User: How can an antibody grip a site where acidic side chains sit among prolines and aromatic rings? The target is an ABM domain-containing protein from Deinococcus.

Target sequence: MKYVLYQEFHSQSDVTPDLREMRSTYIQYPECDFGFVLRSVDHPETFILETHWNAHPVEIPPHFACDKYRFWTFEAL

Starting Fv sequence: VH: QVQLVQSGAEVAKPGTSVKLSCKASGYTFGTLSAQWVKQRPGQGLEWIGTISLRSGRTGYAQKFQGKATLTADKSSKTVYMHLSSLASEDSAVYYCARYIGLGPPIKEYWGQGTSVTVSS VL: DIVMTQSHLSMSTSLGDPVSITCKASQDIGGVLAWYQQKPGQSPRRLIYSASTRAIGVPDRFTGSGAGTDFTFTISSVQAEDLAVYYCQQYYSEPLTFGGGTKLEIK

This is the structural model for those sequences.
């Protein structure tokens, strides 16, 4: 079964380097297939770390401070 | 292997200021984000603010804006909290802690706490 | 600011019994909540994060559940070393507020 972990961050600072570190950690899990670091074009304070999994994801909380953080786990249909 | 070592106890007079330190070891300083927490005697935990050492970003609880200032020195791997205009309500233990984790899950690290006593 | 409410200031239990501690958020925080243990004279220790995930080295008897506004922390079989104050903290939005704490007493 396939899953997508969707982690959303709101920050006035560019957290791209931190998100790349998180993605590098996720890729070390054999259950994690790949991931993307995304920044909203329309709302540049909004960042997404989107990771794709072949088992139920392991959500890792951010190591960096940001204004808001939330996450969702999705089953790919 | 990661340690957060805080500076020693402070006794200060009302109206003065103190600067507390928290030194990180055992991991890359550039990934450290720290939170600071206040605990008055016999009371609960109160969040003060955070500092991101990579970007220099700080965030504060409204109650501590103007009271607490967070800074960092990358060369010494140390974060600081400056408390200004000390009053009796500032007497507390102050903790620095690693911000919510990095990597597989994430060892939570707290400093040992620094006691600040404001007396006249 | 998001207010975190732990309705019981203290709870008493016997060794080997289960105990549950509650925490309510003043708004929906999803699952972005941690539970901490603070033993007398010690720094806090995070036991649970993301509402239900145990931190490294935390015994299986400690569990967390809930989402949205209502959260529960459970010790399935209380042991002598579990004497502590337990706090919830939301990290959904700054300021990252704590609950008032619940002291666990063991008879």
């Amino acid at each position: 079964m396939k899953y997508v972990l969707y982690q959303e961050f709101h920050s006035q600072s560019d957290v791209t380097p931190d998100l790349r570190e998180m993605r590098s950690t996720y890729i070390q899990y054999p259950e994690c297939d790949f991931g993307f670091v995304l920044r909203s074009v329309d709302h540049p304070e909004t960042f997404i770390l989107e990771t794709h999994w072949n088992a139920h994801p392991v959500e890792i909380p951010p190591h960096f401070a940001c204004d808001k953080y939330r996450f969702w786990t999705f089953e790919a249909l | 292997q990661v340690q957060l070592v805080q500076s020693g106890a402070e006794v200060a007079k009302p109206g003065t200021s103190v600067k507390l330190s928290c030194k990180a070891s055992g991991y890359t300083f550039g990934t450290l984000s720290a939170q600071w927490v206040k605990q008055r005697p016999g009371q609960g935990l109160e969040w003060i603010g955070t500092i991101s050492l990579r970007s220099g970003r700080t965030g504060y609880a409204q109650k501590f804006q103007g009271k607490a200032t967070l800074t960092a020195d990358k060369s010494s791997k140390t974060v600081y909290m400056h408390l200004s205009s000390l009053a009796s309500e500032d007497s507390a233990v102050y903790y620095c802690a690693r911000y919510i984790g990095l990597g597989p899950p994430i060892k939570e690290y707290w400093g040992q706490g620094t006691s600040v006593t404001v007396s006249s | 600011d998001i207010v975190m409410t732990q309705s019981h200031l203290s709870m008493s239990t016997s060794l080997g019994d289960p105990v549950s501690i509650t925490c309510k958020a003043s708004q929906d925080i999803g699952g972005v909540l941690a539970w901490y243990q603070q033993k007398p004279g010690q720094s806090p220790r995070r036991l649970i994060y993301s509402a239900s995930t145990r931190a490294i080295g935390v015994p299986d008897r400690f569990t967390g559940s809930g989402a949205g506004t209502d959260f529960t922390f459970t010790i399935s079989s209380v042991q002598a070393e579990d004497l502590a104050v337990y706090y919830c903290q939301q990290y959904y939005s700054e300021p990252l507020t704590f609950g008032g704490g619940t002291k666990l007493e063991i008879k």

Reply: It has to cover the nonpolar surface while leaving charges and backbone groups with partners or water. Every structure and binding effect here is computed, and none is measured. Numbering is sequential along each chain, and binder residues are marked VH or VL.

User: Should VH G103->I + VL G31->K bind worse than the starting design?

Reply: No, it is predicted to bind better. VH 103, in CDR-H3, trades glancing contact with target T25 and I60 for a light touch on Q28. In CDR-L1, VL K31 lies against target F71, which glycine only grazes, and elsewhere VH T31 gains a hydrogen bond to E21. Lysine's long chain plausibly suits the ring, but neither mutation is tested alone. This variant becomes the parent sequence, the baseline for comparison.

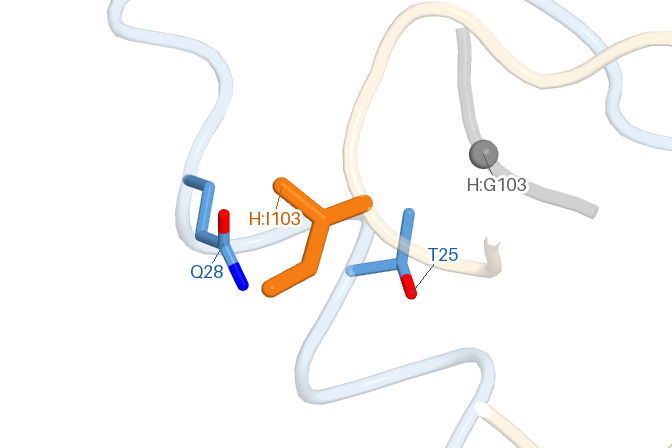
VH G103->I near target T25 and Q28, with the old side chain gray, the new one orange and target residues blue. In every panel, a dashed line is a polar contact in that particular model; the discussion ignores those that don't recur across predictions.

User: What is the verdict on VH S33->D + VH L102->E?

Reply: Strongly unfavourable in the prediction, so the parent sequence stays. VH S33, in CDR-H1, hydrogen-bonds to the target's H63 backbone and contacts F64, while VH L102 rests on E21 and bonds through its backbone to T25. Added acids may suit this acidic neighbourhood poorly, but the variant has no reliable pose to show which matters.

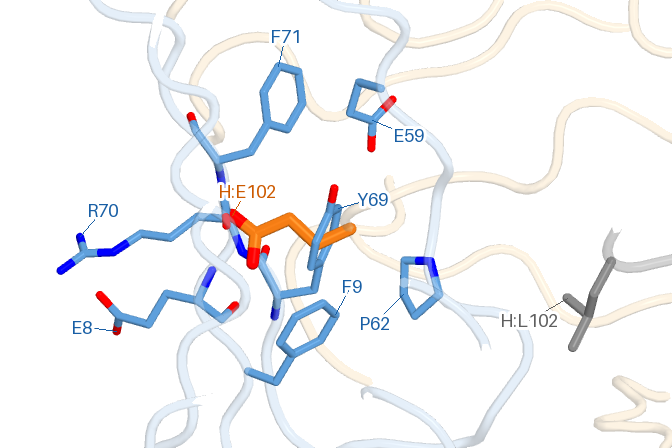
VH L102->E overlaid on the parent pose, with target E59, P62 and Y69.

User: How does VH Y99->F + VH P104->T + VH I106->M + VL Y91->M affect affinity?

Reply: Predicted affinity falls sharply, and the variant is dropped. In the parent sequence, VH Y99 covers target P61 and H63, VH P104 meets T25 and Y29, VH I106 meets T25 and I60, and VL Y91 covers P61 and Y69. Aromatic rings stack well on proline, so losing VL Y91 may hurt, though four mutations and an uncertain pose leave that open.

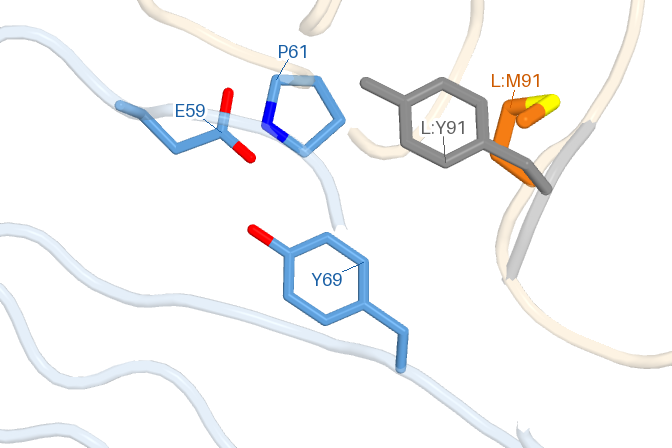
VL Y91->M overlaid on the parent pose beside target E59, P61 and Y69.

User: Does VL K31->F hold the target more firmly?

Reply: No, far less firmly in the model, so lysine stays. Phenylalanine might seem a natural partner for target F71, yet no convincing pose emerges. Perhaps a rigid ring cannot fit where flexible lysine does.

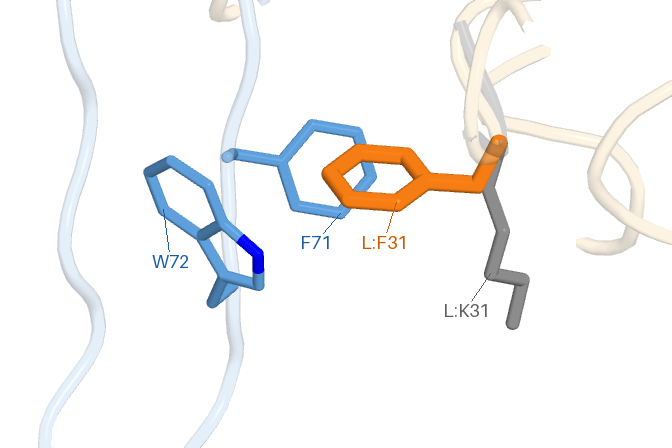
VL K31->F overlaid on the parent pose near target F71 and W72.

User: After VH S52->K + VH Y99->W, how well does it bind?

Reply: Probably much less well, so neither is kept. VH S52, in CDR-H2, touches target F64 and hydrogen-bonds to the A65 backbone, while VH Y99 lies on P61 and H63. Both replacements are larger and could crowd this loop, though the model cannot place the variant.

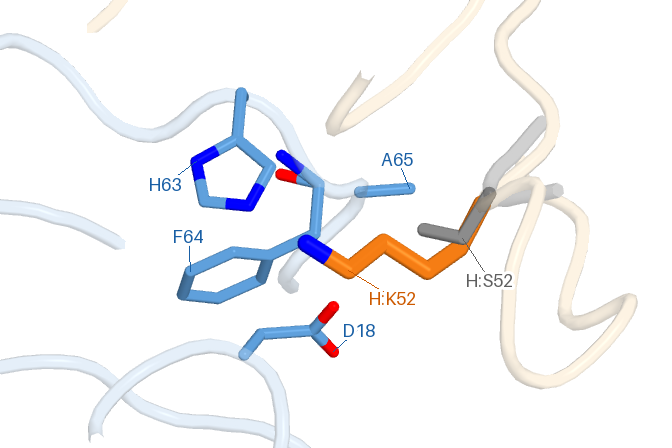
VH S52->K overlaid on the parent pose among target D18, H63, F64 and A65.

User: Should VH T50->E + VH S52->D bind worse than the parent sequence?

Reply: Yes, it is predicted to be far worse and is set aside. Both original residues are small and neutral and meet target A65. No dependable pose forms, possibly because two carboxylates would lose water there without gaining positive partners.

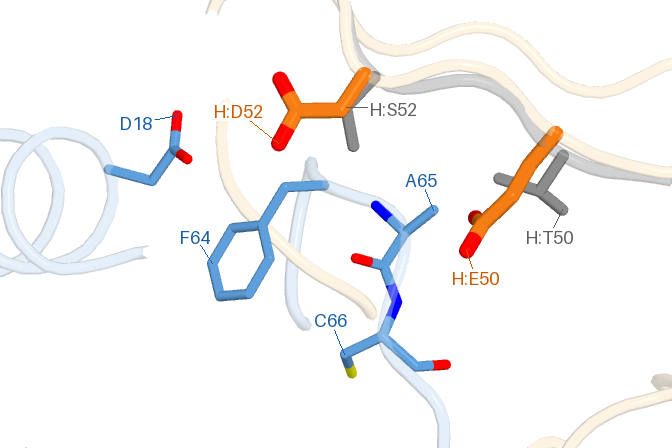
VH T50->E + VH S52->D overlaid on the parent pose near target D18, F64 and A65.

User: What verdict does VH S52->L + VH Y99->G get?

Reply: Very unfavourable for computed binding, and the parent sequence stands. Leucine lacks the hydroxyl that VH S52 offers target A65, and glycine removes the ring over P61 and H63. Either loss could explain why no clear pose appears.

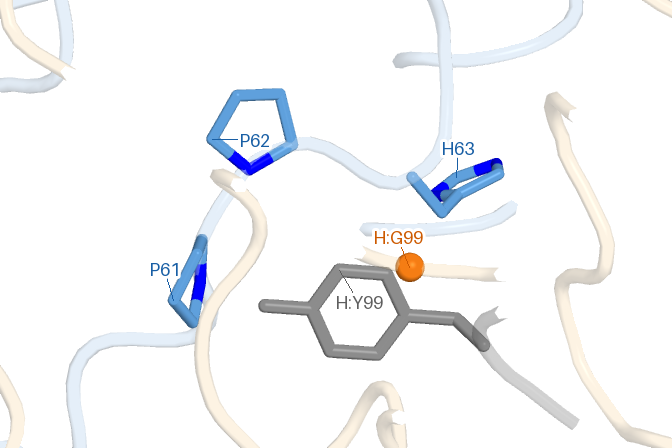
VH Y99->G overlaid on the parent pose beside target P61, P62 and H63.

User: Evaluate the effect of VL Y92->R on affinity.

Reply: Predicted affinity drops steeply, so tyrosine remains. VL Y92, in CDR-L3, pairs backbone to backbone with target Y69 and lies against R70. Arginine would set like charges together, a plausible cause, although its own pose is unresolved.

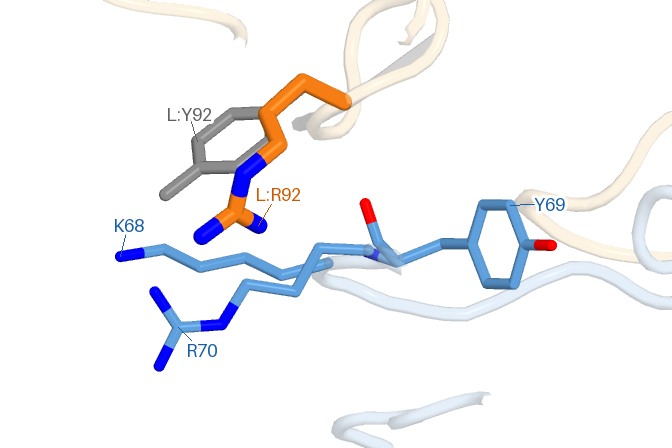
VL Y92->R overlaid on the parent pose near target K68, Y69 and R70.

User: Is the target bound more firmly with VH R54->F?

Reply: No, the prediction is much weaker binding, and arginine stays. VH R54, in CDR-H2, contacts target P17 and forms salt bridges with D18 and E21. A bulky ring may fit badly against these acids, but there is no trustworthy pose to confirm it.

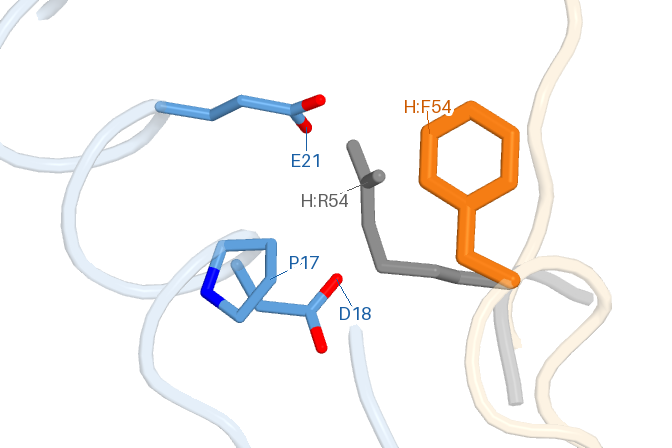
VH R54->F overlaid on the parent pose beside target P17, D18 and E21.

User: How well does it bind after VH R54->G + VH G101->F + VH L102->E + VH I103->L?

Reply: Probably about as well as before, so the parent sequence is retained. VH G54 gives up the salt bridges and only brushes target E21, while VH E102 and VH L103 make no lasting contact. In exchange, VH F101 newly covers T25 and Q28, and VH S52 and VH S55 hydrogen-bond to D18. The salt bridges thus appear replaceable, and glutamate at VH 102 is tolerable in this company.

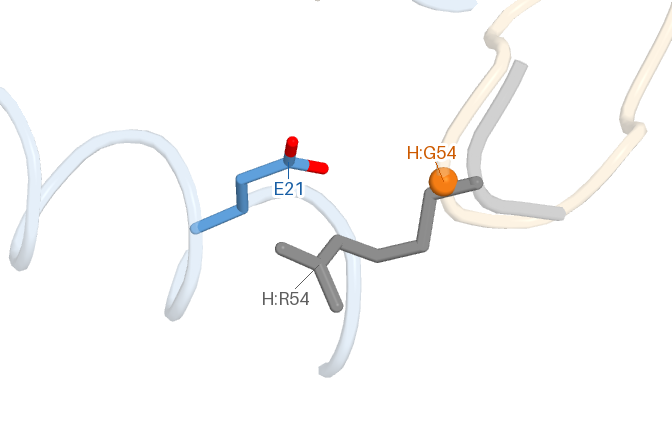
VH R54->G near target E21, with the parent overlaid on the variant's pose.

User: Should VH S33->W + VH R57->K bind worse?

Reply: Yes, far worse by prediction, and both are discarded. VH R57, in CDR-H2, spans target S13, A65 and C66 and forms a salt bridge with D67. Lysine keeps the charge but lacks arginine's flat tip, and tryptophan may overfill the space VH S33 occupies beside H63. Without a credible pose, the two cannot be separated.

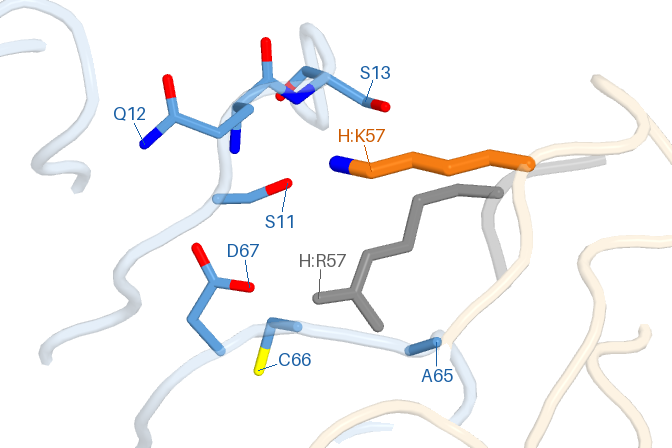
VH R57->K overlaid on the parent pose near target S13, A65, C66 and D67.

User: And the verdict on VL V32->I?

Reply: Heavily unfavourable in the model, so valine stays. VL V32, in CDR-L1, nestles against target Y69, R70 and F71. One extra carbon leaves the pose uncertain, which suggests a tight fit with little room to spare.

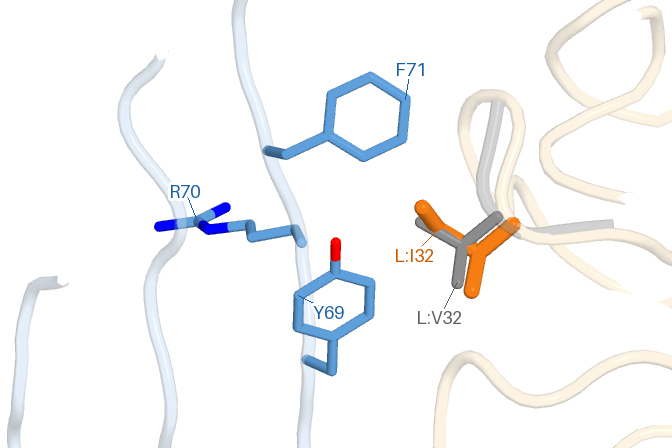
VL V32->I beside target Y69, R70 and F71.

User: What does VH I106->V do to affinity?

Reply: Predicted affinity increases. The shorter CDR-H3 side chain loses contact with target T25 and I60, so its own contacts do not explain the gain. Elsewhere, VH S33 shifts a hydrogen bond from the H63 backbone to that of A65, VH R54 packs against D18, and VH T31 and VH P104 let go of E21 and T25 respectively. Less bulk may let the loops settle differently. This is the new parent sequence.

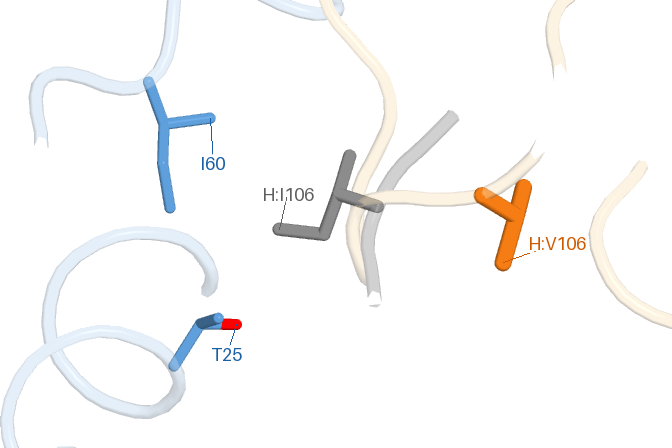
VH I106->V near target T25 and I60.

User: Does VH R54->V + VH L102->E + VH P104->L + VL E94->S hold the target more firmly?

Reply: Yes, more firmly in the prediction, with a shifted pose. VH V54 gives up a salt bridge to target D18 and a hydrogen bond to the D14 backbone, but fits against P17, D18 and E21, while VH S52 now bonds to D18. VH L104 reaches Q28 and Y29, where proline has no steady contact. VH 102 moves from skimming I60 and H63 to skimming Q28, and VH S33 returns to H63, leaving F64 and A65.

VL S94 keeps the backbone pairing with target D67 and removes a negative charge beside it. Better packing and less repulsion may both help, but no single mutation can take the credit. All four enter the parent sequence.

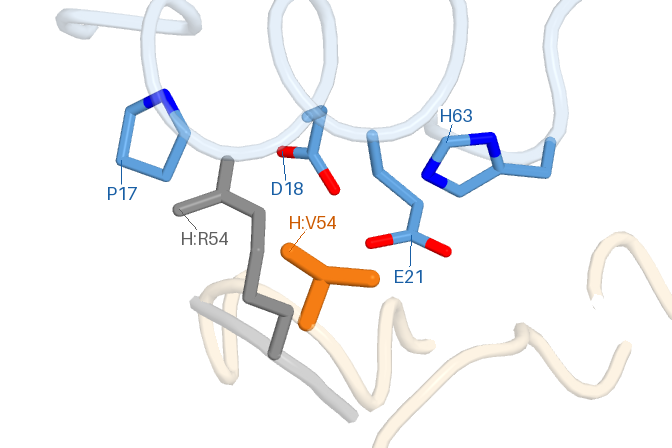
VH R54->V near target P17, D18, E21 and H63, with the parent overlaid on the variant's pose.

User: After VH K107->R, how well does it bind?

Reply: Probably about the same, so lysine is kept. Neither side chain makes steady target contact from this CDR-H3 position, and the charge is unchanged. VL S50 gains contact with target F71, while VH V54 loses P17 and VH R57 loses a hydrogen bond to A65.

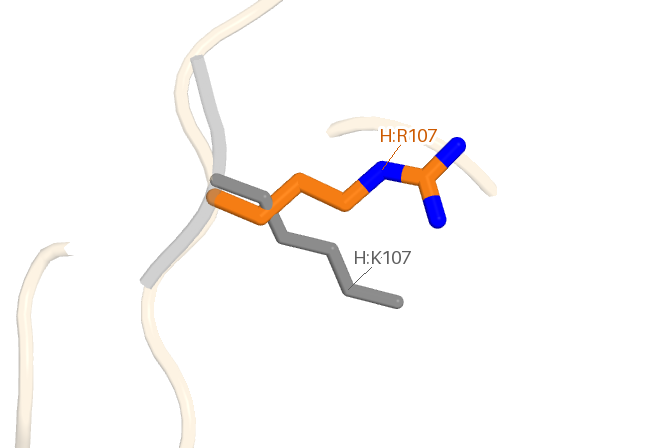
VH K107->R, with no target residue close enough to be drawn.

User: Which design comes out best, and what does this target want?

Reply: The best carries VH R54->V + VH L102->E + VH G103->I + VH P104->L + VH I106->V + VL G31->K + VL E94->S. It is predicted to bind far better than the start, with a confidently modelled interface.

Final Fv sequence: VH: QVQLVQSGAEVAKPGTSVKLSCKASGYTFGTLSAQWVKQRPGQGLEWIGTISLVSGRTGYAQKFQGKATLTADKSSKTVYMHLSSLASEDSAVYYCARYIGEILPVKEYWGQGTSVTVSS VL: DIVMTQSHLSMSTSLGDPVSITCKASQDIGKVLAWYQQKPGQSPRRLIYSASTRAIGVPDRFTGSGAGTDFTFTISSVQAEDLAVYYCQQYYSSPLTFGGGTKLEIK

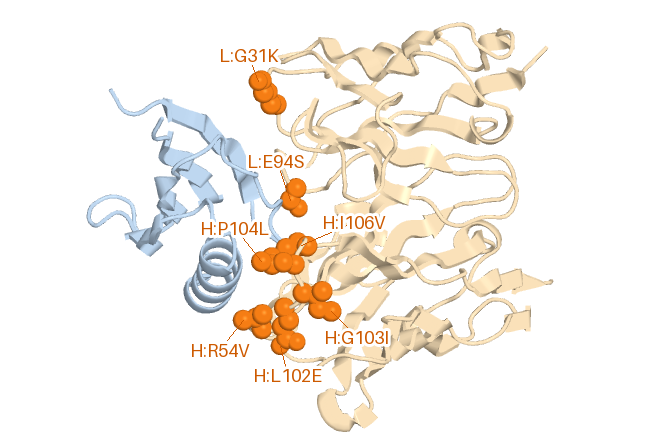
The whole final complex, with the target pale blue, the binder pale orange and side chains that differ from the start as orange spheres.

The predictions favor aromatic cover around target P61, supplied by VH Y99, VL Y49 and VL Y91. Along the D67 to F71 strand, they favor backbone pairing through VL Y92 and a neutral VL S94, with compact VL V32 against the rings. Small hydroxyl side chains serve the polar groups: VH S33 at H63, VH S52 and VH S55 at D18, and VL S50 at E59. VH R57 bonds to S13 and A65, while modest aliphatic residues fit at VH V54, VH L104 and VH V106, against the P17 to E21 helix, Y29 and I60 respectively.

They disfavor phenylalanine at VH 54 or VL 31, isoleucine at VL 32 and arginine facing target R70. Replacing VH S33, VH S52 or VH Y99 also looks risky, although each is only changed alongside other mutations.